Interviewer: What is the target, and where does the binder sit on it?

Designer: It is a Fic/DOC family protein from Rhodococcus, possibly a single domain of it. The binder, a nanobody, is modelled against a site made of several helices and their neighbouring loops. Nothing here comes from an assay: the structures and all effects on binding are computed.

Interviewer: The target sequence is: MDGHFDVAHLQAIHRHLLGDLYEWAGEIRTIDTAPGDLGILHDPPAAIPAELDRVFADINSGVYVNHHSHEAFVQDLAGHWGDLTRVHPFVDGNSRTQRVFFDQLARDVGWAIEWRELSVDAVQAACNFAYVDGGTLLADLLRPRSNPSLKFPRTPSLPHPVAGP

The starting nanobody is: EVQLVESGGGVVQPGGSLRLSCAASGFGFYFFYMSWVRQAPGKGPEWVSSIGRSGVYTLYADSVKGRFTISRDNSKNTLYLQMNSLRPEDTALYYCARDIRIGGVWFQDVSSQGTLVTVSS

The two are predicted to dock like this:
């Protein structure tokens, strides 16, 4: 699944993963949803387009390219993952869609996430805490489970050295 | 303990400039959107500007666009507000705040005490 790591890219992943199950695959929700038993709601449907624009503007701002440290990568990823969890753009399938999206983003900027070592329940809990801790717990889960990719960087095109895959 | 401590206020003439600083401690500064808010004498709080985690996303009240610049230095856990072309109506207590968003609403769950900016001839 190729894309520019924008809203359309996220929608395309959702459509690919869920298109055989639901006619609404790839569509932004129009009803309220809530994270489990927290007693609060995700962003209201009317706010979703503007919130996605804001989140994806930050994702595409150069933060993943201009920061090569492991800690900066973890912090940025955790913050953006927490933001998309709060926005919750689809009726269902958000977590799996986000996992694919952030795996692709991580690989594109030279990081490998060890998904086998990330419990679905632990990630869900960390995402719920992101409402008040900003992503701190999620970053703690990711930090020991993300490493530089071992692939060669593509032909250098000037002044953006990329830590491999 | 979560703390925000601001500095840089003072008295300036119209057309002057000031730079406010806000030092954060006790929390993961990088993870939070941050805001500047001001309160003029006898009035309620007025949102001035907000900034995203990386410092790239910025938003300004119409009354300050083009004159004020919000920025942050995550390596120093510090938020800034550069105020240029100051006007008498910018006179207020300025404070910084940590933002959270719940159910589509932005809340300032931690704020500083504030620093006074007075613009007068």
């Amino acid at each position: 699944m190729d894309g520019h790591f924008d809203v359309a890219h996220l929608q395309a992943i959702h459509r690919h993963l869920l298109g055989d199950l639901y006619e609404w695959a790839g569509e932004i929700r129009t009803i309220d949803t809530a994270p489990g038993d927290l007693g609060i709601l995700h962003d209201p449907p009317a706010a979703i387009p503007a919130e996605l624009d804001r989140v994806f503007a930050d994702i595409n701002s150069g933060v993943y390219v201009n920061h090569h440290s492991h800690e900066a990568f973890v912090q940025d990823l955790a913050g953006h993952w927490g933001d998309l969890t709060r926005v919750h753009p689809f009726v269902d399938g958000n977590s799996r869609t986000q996992r694919v999206f952030f795996d692709q983003l991580a690989r594109d900027v030279g990081w490998a996430i060890e998904w086998r070592e990330l419990s679905v329940d632990a990630v869900q809990a960390a995402c719920n805490f992101a409402y008040v801790d900003g992503g701190t717990l999620l970053a703690d889960l990711l930090r020991p489970r993300s490493n530089p990719s071992l692939k060669f960087p593509r032909t250098p095109s000037l002044p953006h050295p990329v830590a491999g895959p | 303990e979560v703390q925000l401590v601001e500095s840089g206020g003072g008295v300036v003439q119209p057309g002057g400039s000031l730079r406010l600083s806000c030092a954060a401690s006790g929390f993961g500064f990088y993870f939070f959107y941050m805001s500047w808010v001001r309160q003029a004498p006898g009035k309620g709080p007025e949102w001035v500007s907000s900034i995203g985690r990386s410092g790239v996303y910025t938003l300004y009240a119409d009354s300050v666009k083009g004159r004020f610049t919000i920025s942050r230095d995550n390596s120093k856990n510090t938020l800034y507000l550069q105020m240029n072309s100051l006007r008498p109506e910018d006179t207020a207590l300025y404070y910084c705040a940590r933002d959270i968003r719940i159910g589509g609403v932005w809340f300032q769950d931690v704020s500083s005490q504030g620093t006074l900016v007075t613009v007068s001839s």

Numbering runs sequentially along each chain, with no antibody scheme. Each candidate is compared with the baseline, the best design so far. How does changing the nanobody's glycine 104 to arginine, in CDR3, affect the bound state?

Designer: It is predicted to be greatly destabilised. Gly104 hydrogen-bonds through its backbone to the target's Asp43. Arginine trades that for a salt bridge with target Asp32, a bond to the His42 backbone and packing against Leu41 and Pro44, while the binder's Arg101 stops packing against target Glu51. Despite the new contacts, a bulky residue may fit this loop poorly.

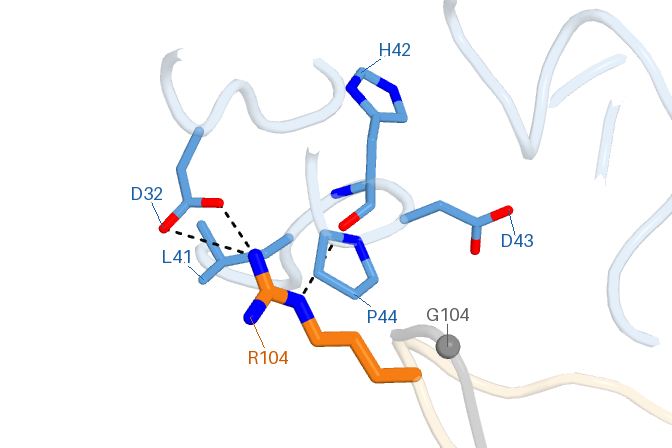
Glycine 104 to arginine, with the old residue in gray, the new one in orange and target residues, including Asp32 and Asp43, in blue. Dashes in these pictures mark polar contacts in a single prediction; the discussion ignores those that don't recur across predictions.

Interviewer: Good or bad for binding: glycine 103 to serine, next door?

Designer: Good, by the prediction, and this becomes the baseline. Gly103 only grazes the target loop from Leu41 to Pro44. Serine rests against Leu41 and hydrogen-bonds to its backbone, probably anchoring CDR3 with little added bulk.

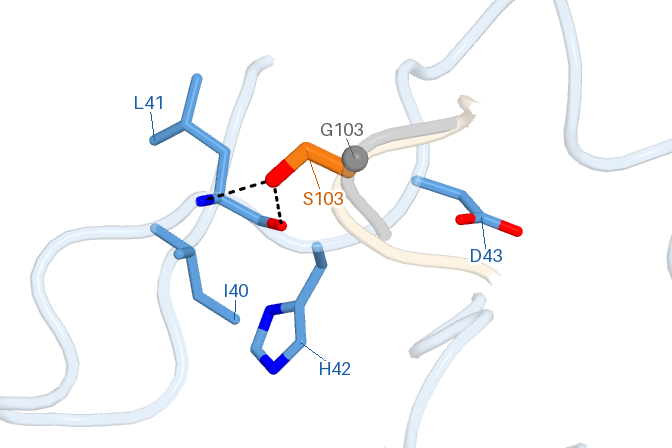
Glycine 103 to serine, beside target Ile40, Leu41, His42 and Asp43.

Interviewer: In CDR2, does arginine 53 to asparagine make a stronger binder?

Designer: No, it is predicted to be far weaker. Arg53 forms a salt bridge with target Asp83, lies against Gly79 and bonds to that residue's backbone. The candidate cannot be placed reliably, so its contacts are unknown, but a short, neutral side chain presumably lacks the reach and charge for that job.

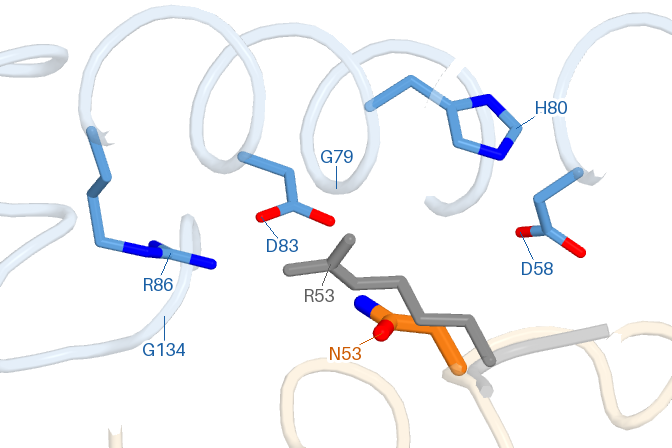
Arginine 53 to asparagine, with target residues including Gly79 and Asp83.

Interviewer: Is the candidate with glycine 104 to proline a better binder than the baseline?

Designer: No, it is modelled as a poorer one. Proline meets target Pro44, but it has no backbone NH to donate, and the bond to Asp43 disappears. The binder's Ser103 switches its hydrogen bond from Leu41 to Asp43, and its Arg101 and Ile102 lose some packing. Both replacements suggest that glycine's small size and flexibility suit this position.

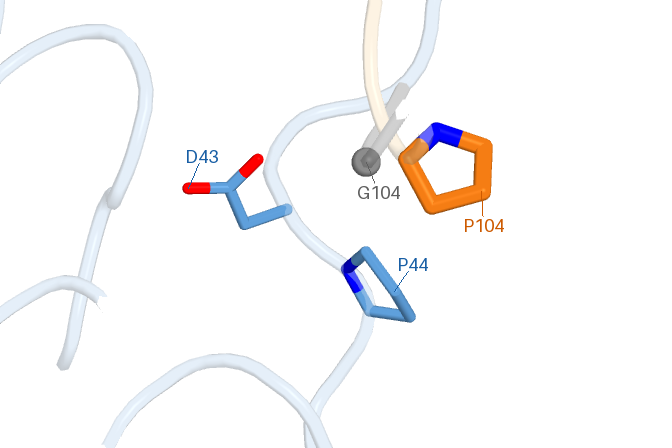
Glycine 104 to proline, next to target Asp43 and Pro44.

Interviewer: Does phenylalanine 31 to valine, in CDR1, give a weaker or stronger partner for the target?

Designer: Much weaker, the prediction suggests. The ring lies across target Gln75, Gly134, Gly135, Thr136 and Ala139, whereas valine reaches only Gly134. Glycines leave the backbone exposed, and a broad, flat ring probably covers such a surface better than a short, branched group.

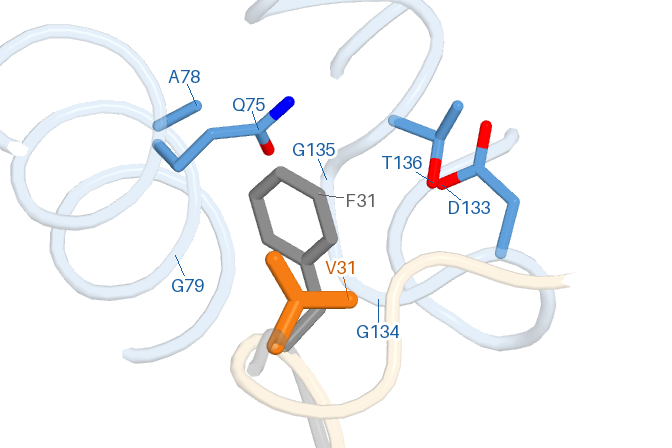
Phenylalanine 31 to valine, with target residues including Gln75, Gly134, Gly135 and Thr136.

Interviewer: What does arginine 101 to glutamate, in CDR3, do to the bound state?

Designer: It sharply destabilises the modelled complex. Arg101 makes salt bridges with target Asp43 and Glu51. Glutamate puts a negative charge beside those same acids, so attraction likely turns to repulsion. A new hydrogen bond from the binder's Trp106 to Glu51 does not make up for it.

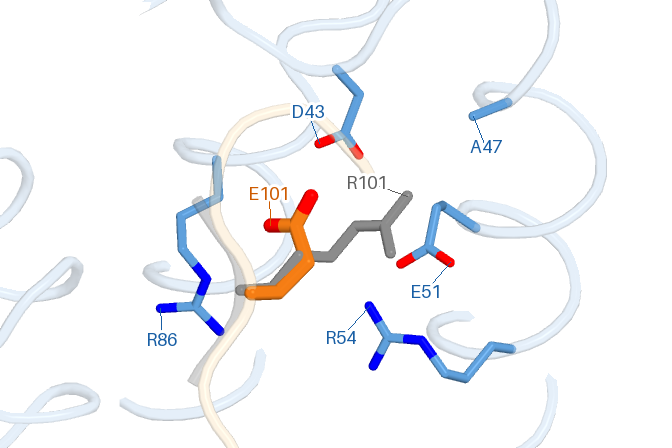
Arginine 101 to glutamate, with target Asp43, Glu51, Arg54 and Arg86.

Interviewer: Take isoleucine 100 to tyrosine, isoleucine 102 to leucine and serine 103 to glycine together. Good or bad for binding?

Designer: Very bad, as computed. Ile100 packs against target Val132, while tyrosine finds no lasting contact. Leu102 keeps the contact with target Ile40, but Gly103 gives up the bond to Leu41. Either loss could matter, and this candidate alone cannot divide the blame among its CDR3 changes.

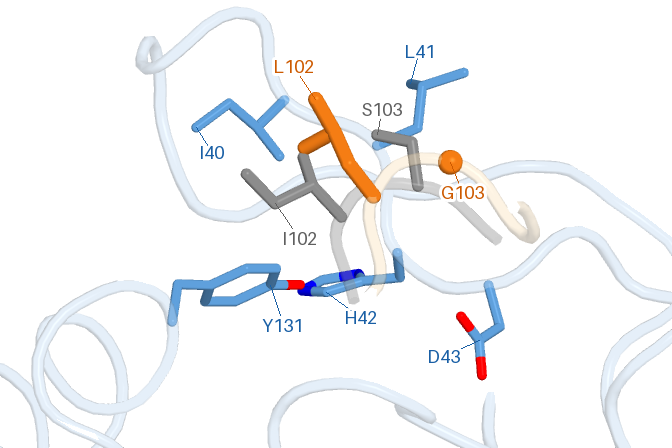
Serine 103 to glycine and isoleucine 102 to leucine, near target Ile40, Leu41 and Tyr131.

Interviewer: Is the nanobody a stronger binder with tyrosine 57 to asparagine, in CDR2?

Designer: Yes, it is predicted to be stronger, and Asn57 joins Ser103 in the baseline. Tyrosine simply leans on target Arg54. Asparagine keeps that contact and adds a hydrogen bond to the Arg54 backbone, which plausibly explains the gain. Elsewhere, the binder's Ser54 gains a backbone bond to target Asp58, while its Gly104 loses the one to Asp43.

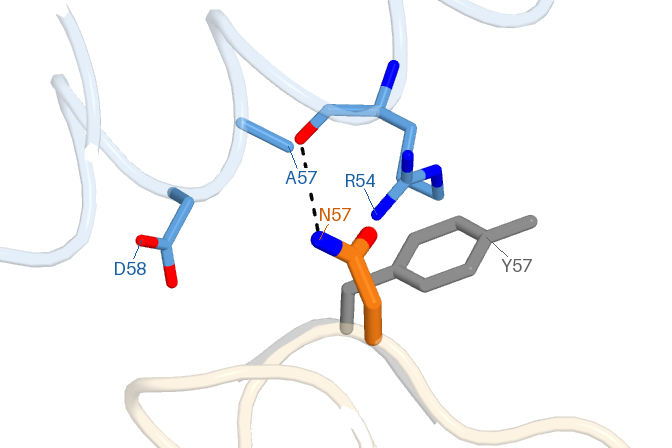
Tyrosine 57 to asparagine, beside target Arg54, Ala57 and Asp58.

Interviewer: Consider tyrosine 33 to tryptophan in CDR1, with arginine 53 to histidine and asparagine 57 to glutamine. Does that bind better than the baseline?

Designer: No, predicted binding is far poorer. Trp33 and Gln57 preserve their predecessors' contacts with target Arg54. His53 hydrogen-bonds to target Asp83, but loses the salt bridge and the bonds to the Gly79 and Gly134 backbones. The binder's Phe32 and Ile100 also come off target Val132. Losing arginine is a likely cause, though the changes are not separated here.

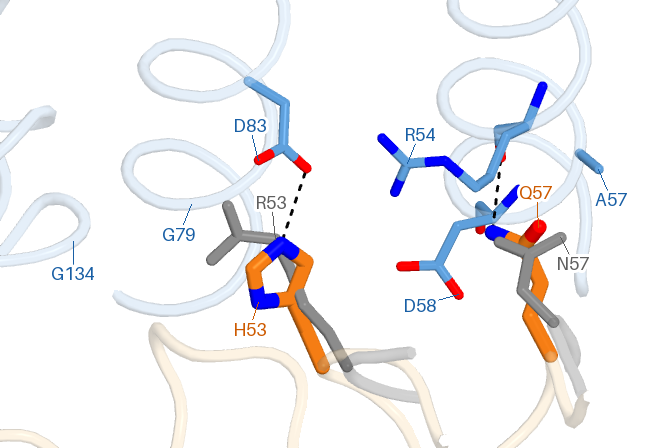
Arginine 53 to histidine and asparagine 57 to glutamine, with target Arg54, Gly79, Asp83 and Gly134.

Interviewer: Do glycine 28 to threonine, tyrosine 30 to lysine and isoleucine 100 to leucine together make a weaker or stronger partner?

Designer: Stronger, it appears from the model, and all three enter the baseline. In CDR1, Tyr30 hydrogen-bonds to target Asp76; lysine makes a salt bridge there and still lies against Gln75. Thr28 just brushes Gln75, where glycine has no steady contact, and Leu100 meets target Val132 as isoleucine does. The charge pair is an appealing explanation, but no candidate isolates it.

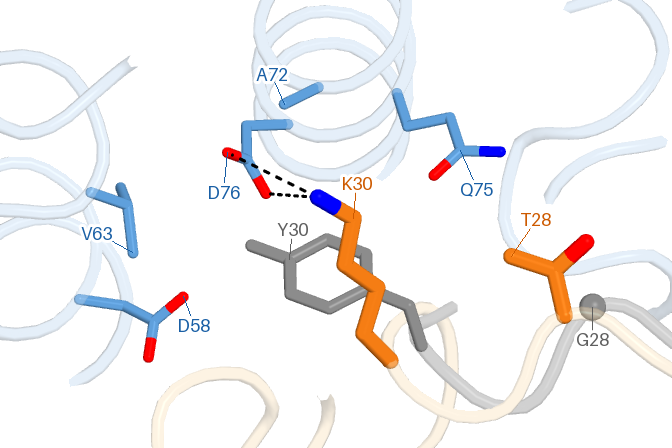
Tyrosine 30 to lysine and glycine 28 to threonine, near target Ala72, Gln75 and Asp76.

Interviewer: How would you describe the effect of arginine 53 to glutamate on the bound state?

Designer: A large destabilisation is predicted. Arginine links target Asp83 with the backbones of Gly79 and Gly134. No trustworthy pose emerges for glutamate, so repulsion from Asp83 is only an inference. Still, every replacement tried here removes a long, positive side chain, and each of those candidates fares badly.

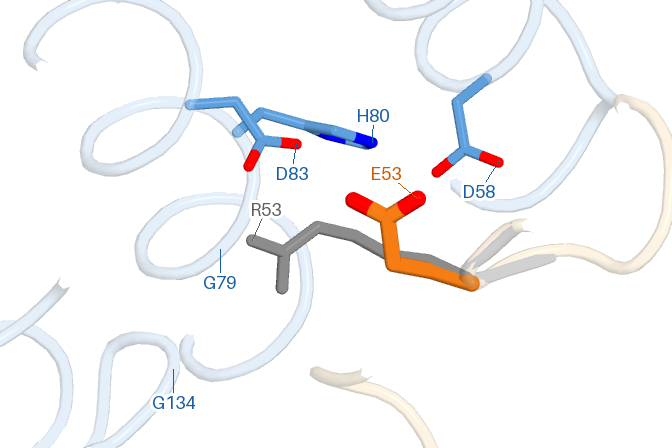
Arginine 53 to glutamate, laid onto the earlier design's pose, with target Gly79, Asp83 and Gly134.

Interviewer: Is serine 103 to glycine, on its own, good or bad for binding?

Designer: Bad, in the prediction. Glycine only skims target Leu41 and Pro44, the bond to the Leu41 backbone goes, and the binder's Ile102 slips off target Ile40. That supports the idea that serine steadies this stretch of CDR3.

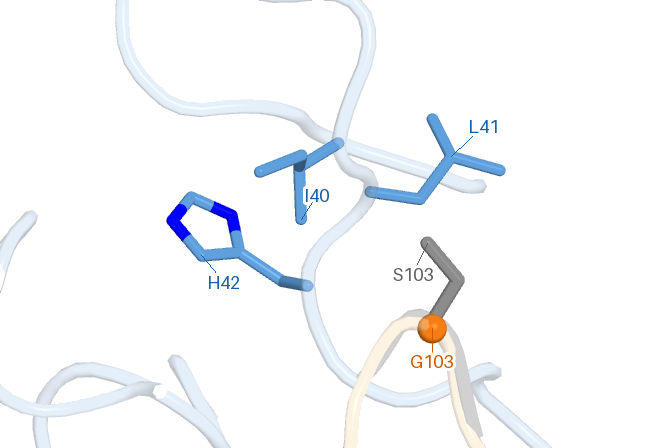
Serine 103 to glycine, beside target Ile40, Leu41 and His42.

Interviewer: Does valine 56 to asparagine, in CDR2, strengthen binding?

Designer: No, it is expected to weaken it greatly. Valine nestles against target Ala57 and Ser61, and asparagine retains only Ser61. A nonpolar group probably suits alanine's methyl better, while an amide may shed water without gaining a hydrogen bond. The small contact difference only partly explains so large a drop.

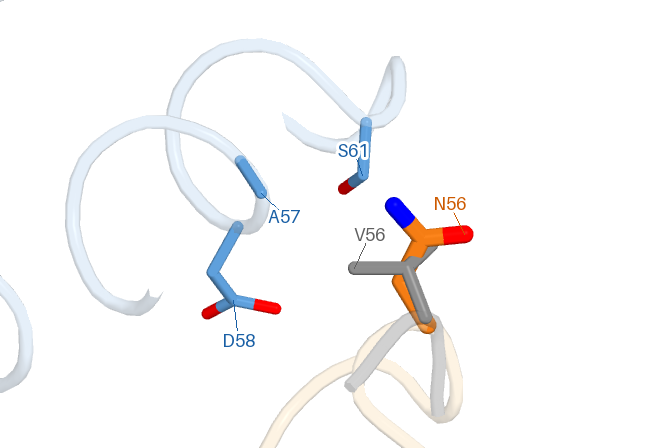
Valine 56 to asparagine, with target Ala57, Asp58 and Ser61.

Interviewer: With leucine 100 to tyrosine, is the candidate a better binder than the baseline?

Designer: No, it is computed to be poorer. Both residues touch target Val132, so the contacts do not explain it. The larger, more polar ring may simply fit less comfortably.

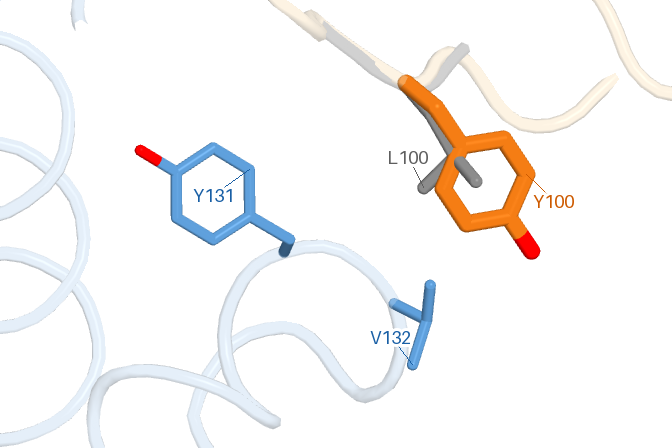
Leucine 100 to tyrosine, next to target Tyr131 and Val132.

Interviewer: And arginine 101 to aspartate: a weaker or stronger partner?

Designer: Far weaker, according to the model. Arginine pairs with target Asp43 and Glu51, despite the positive Arg86 nearby. The aspartate candidate's placement is too uncertain to read contacts from, but the result echoes glutamate and suggests that this acidic patch disfavors another acid.

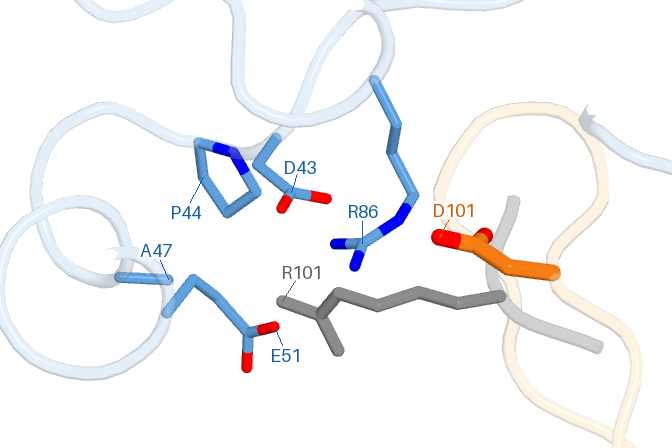
Arginine 101 to aspartate, laid onto the earlier design's pose, with target Asp43, Glu51 and Arg86.

Interviewer: What is the impact on the bound state of returning leucine 100 to isoleucine?

Designer: Its predicted stability is about the same, and leucine stays. Both pack against target Val132, as befits nonpolar side chains of equal size. This suggests that the earlier triple change owes its gain to position 28, position 30 or both.

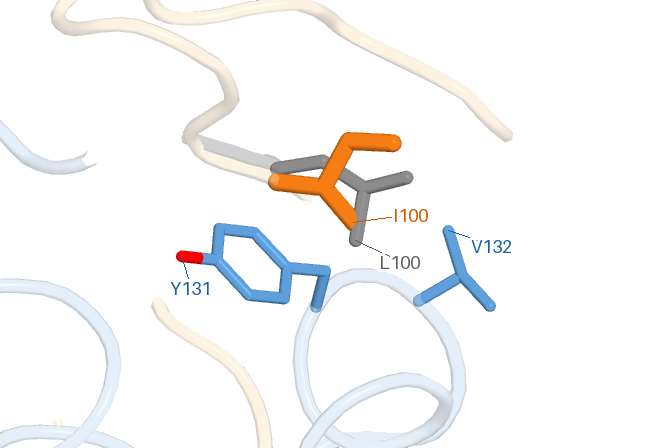
Leucine 100 to isoleucine, next to target Tyr131 and Val132.

Interviewer: Good or bad for binding: leucine 59 to isoleucine, at the far end of CDR2?

Designer: Neither, by the prediction, so the baseline stands. Leucine hardly reaches target Arg54, and isoleucine has no consistent contact. There seems little to gain or lose from so similar a residue at the rim.

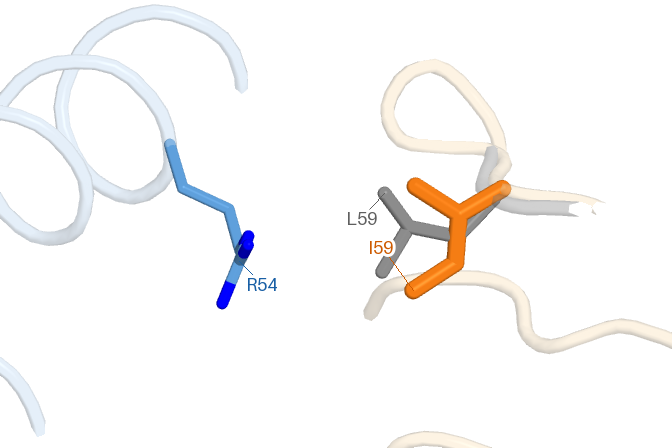
Leucine 59 to isoleucine, with target Arg54.

Interviewer: Which design comes out best overall?

Designer: The one carrying glycine 28 to threonine, tyrosine 30 to lysine, tyrosine 57 to asparagine, isoleucine 100 to leucine and glycine 103 to serine. It is predicted to bind far better than the starting nanobody, with a confidently modelled interface.

Its sequence is: EVQLVESGGGVVQPGGSLRLSCAASGFTFKFFYMSWVRQAPGKGPEWVSSIGRSGVNTLYADSVKGRFTISRDNSKNTLYLQMNSLRPEDTALYYCARDLRISGVWFQDVSSQGTLVTVSS

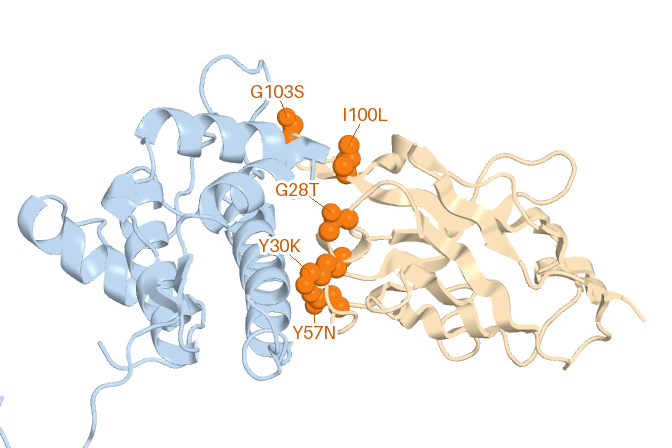
The whole final complex, with the target pale blue, the binder pale orange and the side chains that differ from the start as orange spheres.

Interviewer: So what does this target want from a binder?

Designer: The predictions favor long, positive side chains facing its acids: Arg53 at target Asp83, and Arg101 at target Asp43 and Glu51. Lys30 at target Asp76 fits that theme, though it arrives together with Thr28. They also favor an aromatic ring at binder position 31, over the target's Gly134 and Gly135, and aliphatic residues elsewhere: valine at 56, and leucine or isoleucine at 100. Small polar groups that reach the target's backbone do well, as with Asn57 and Ser103.

They argue against acids at binder positions 53 and 101, shortening 53 or 31, an amide at 56, tyrosine at 100, and arginine or proline in place of Gly104. Extra contacts alone are no reason to expect tighter binding, especially when existing ones are disturbed.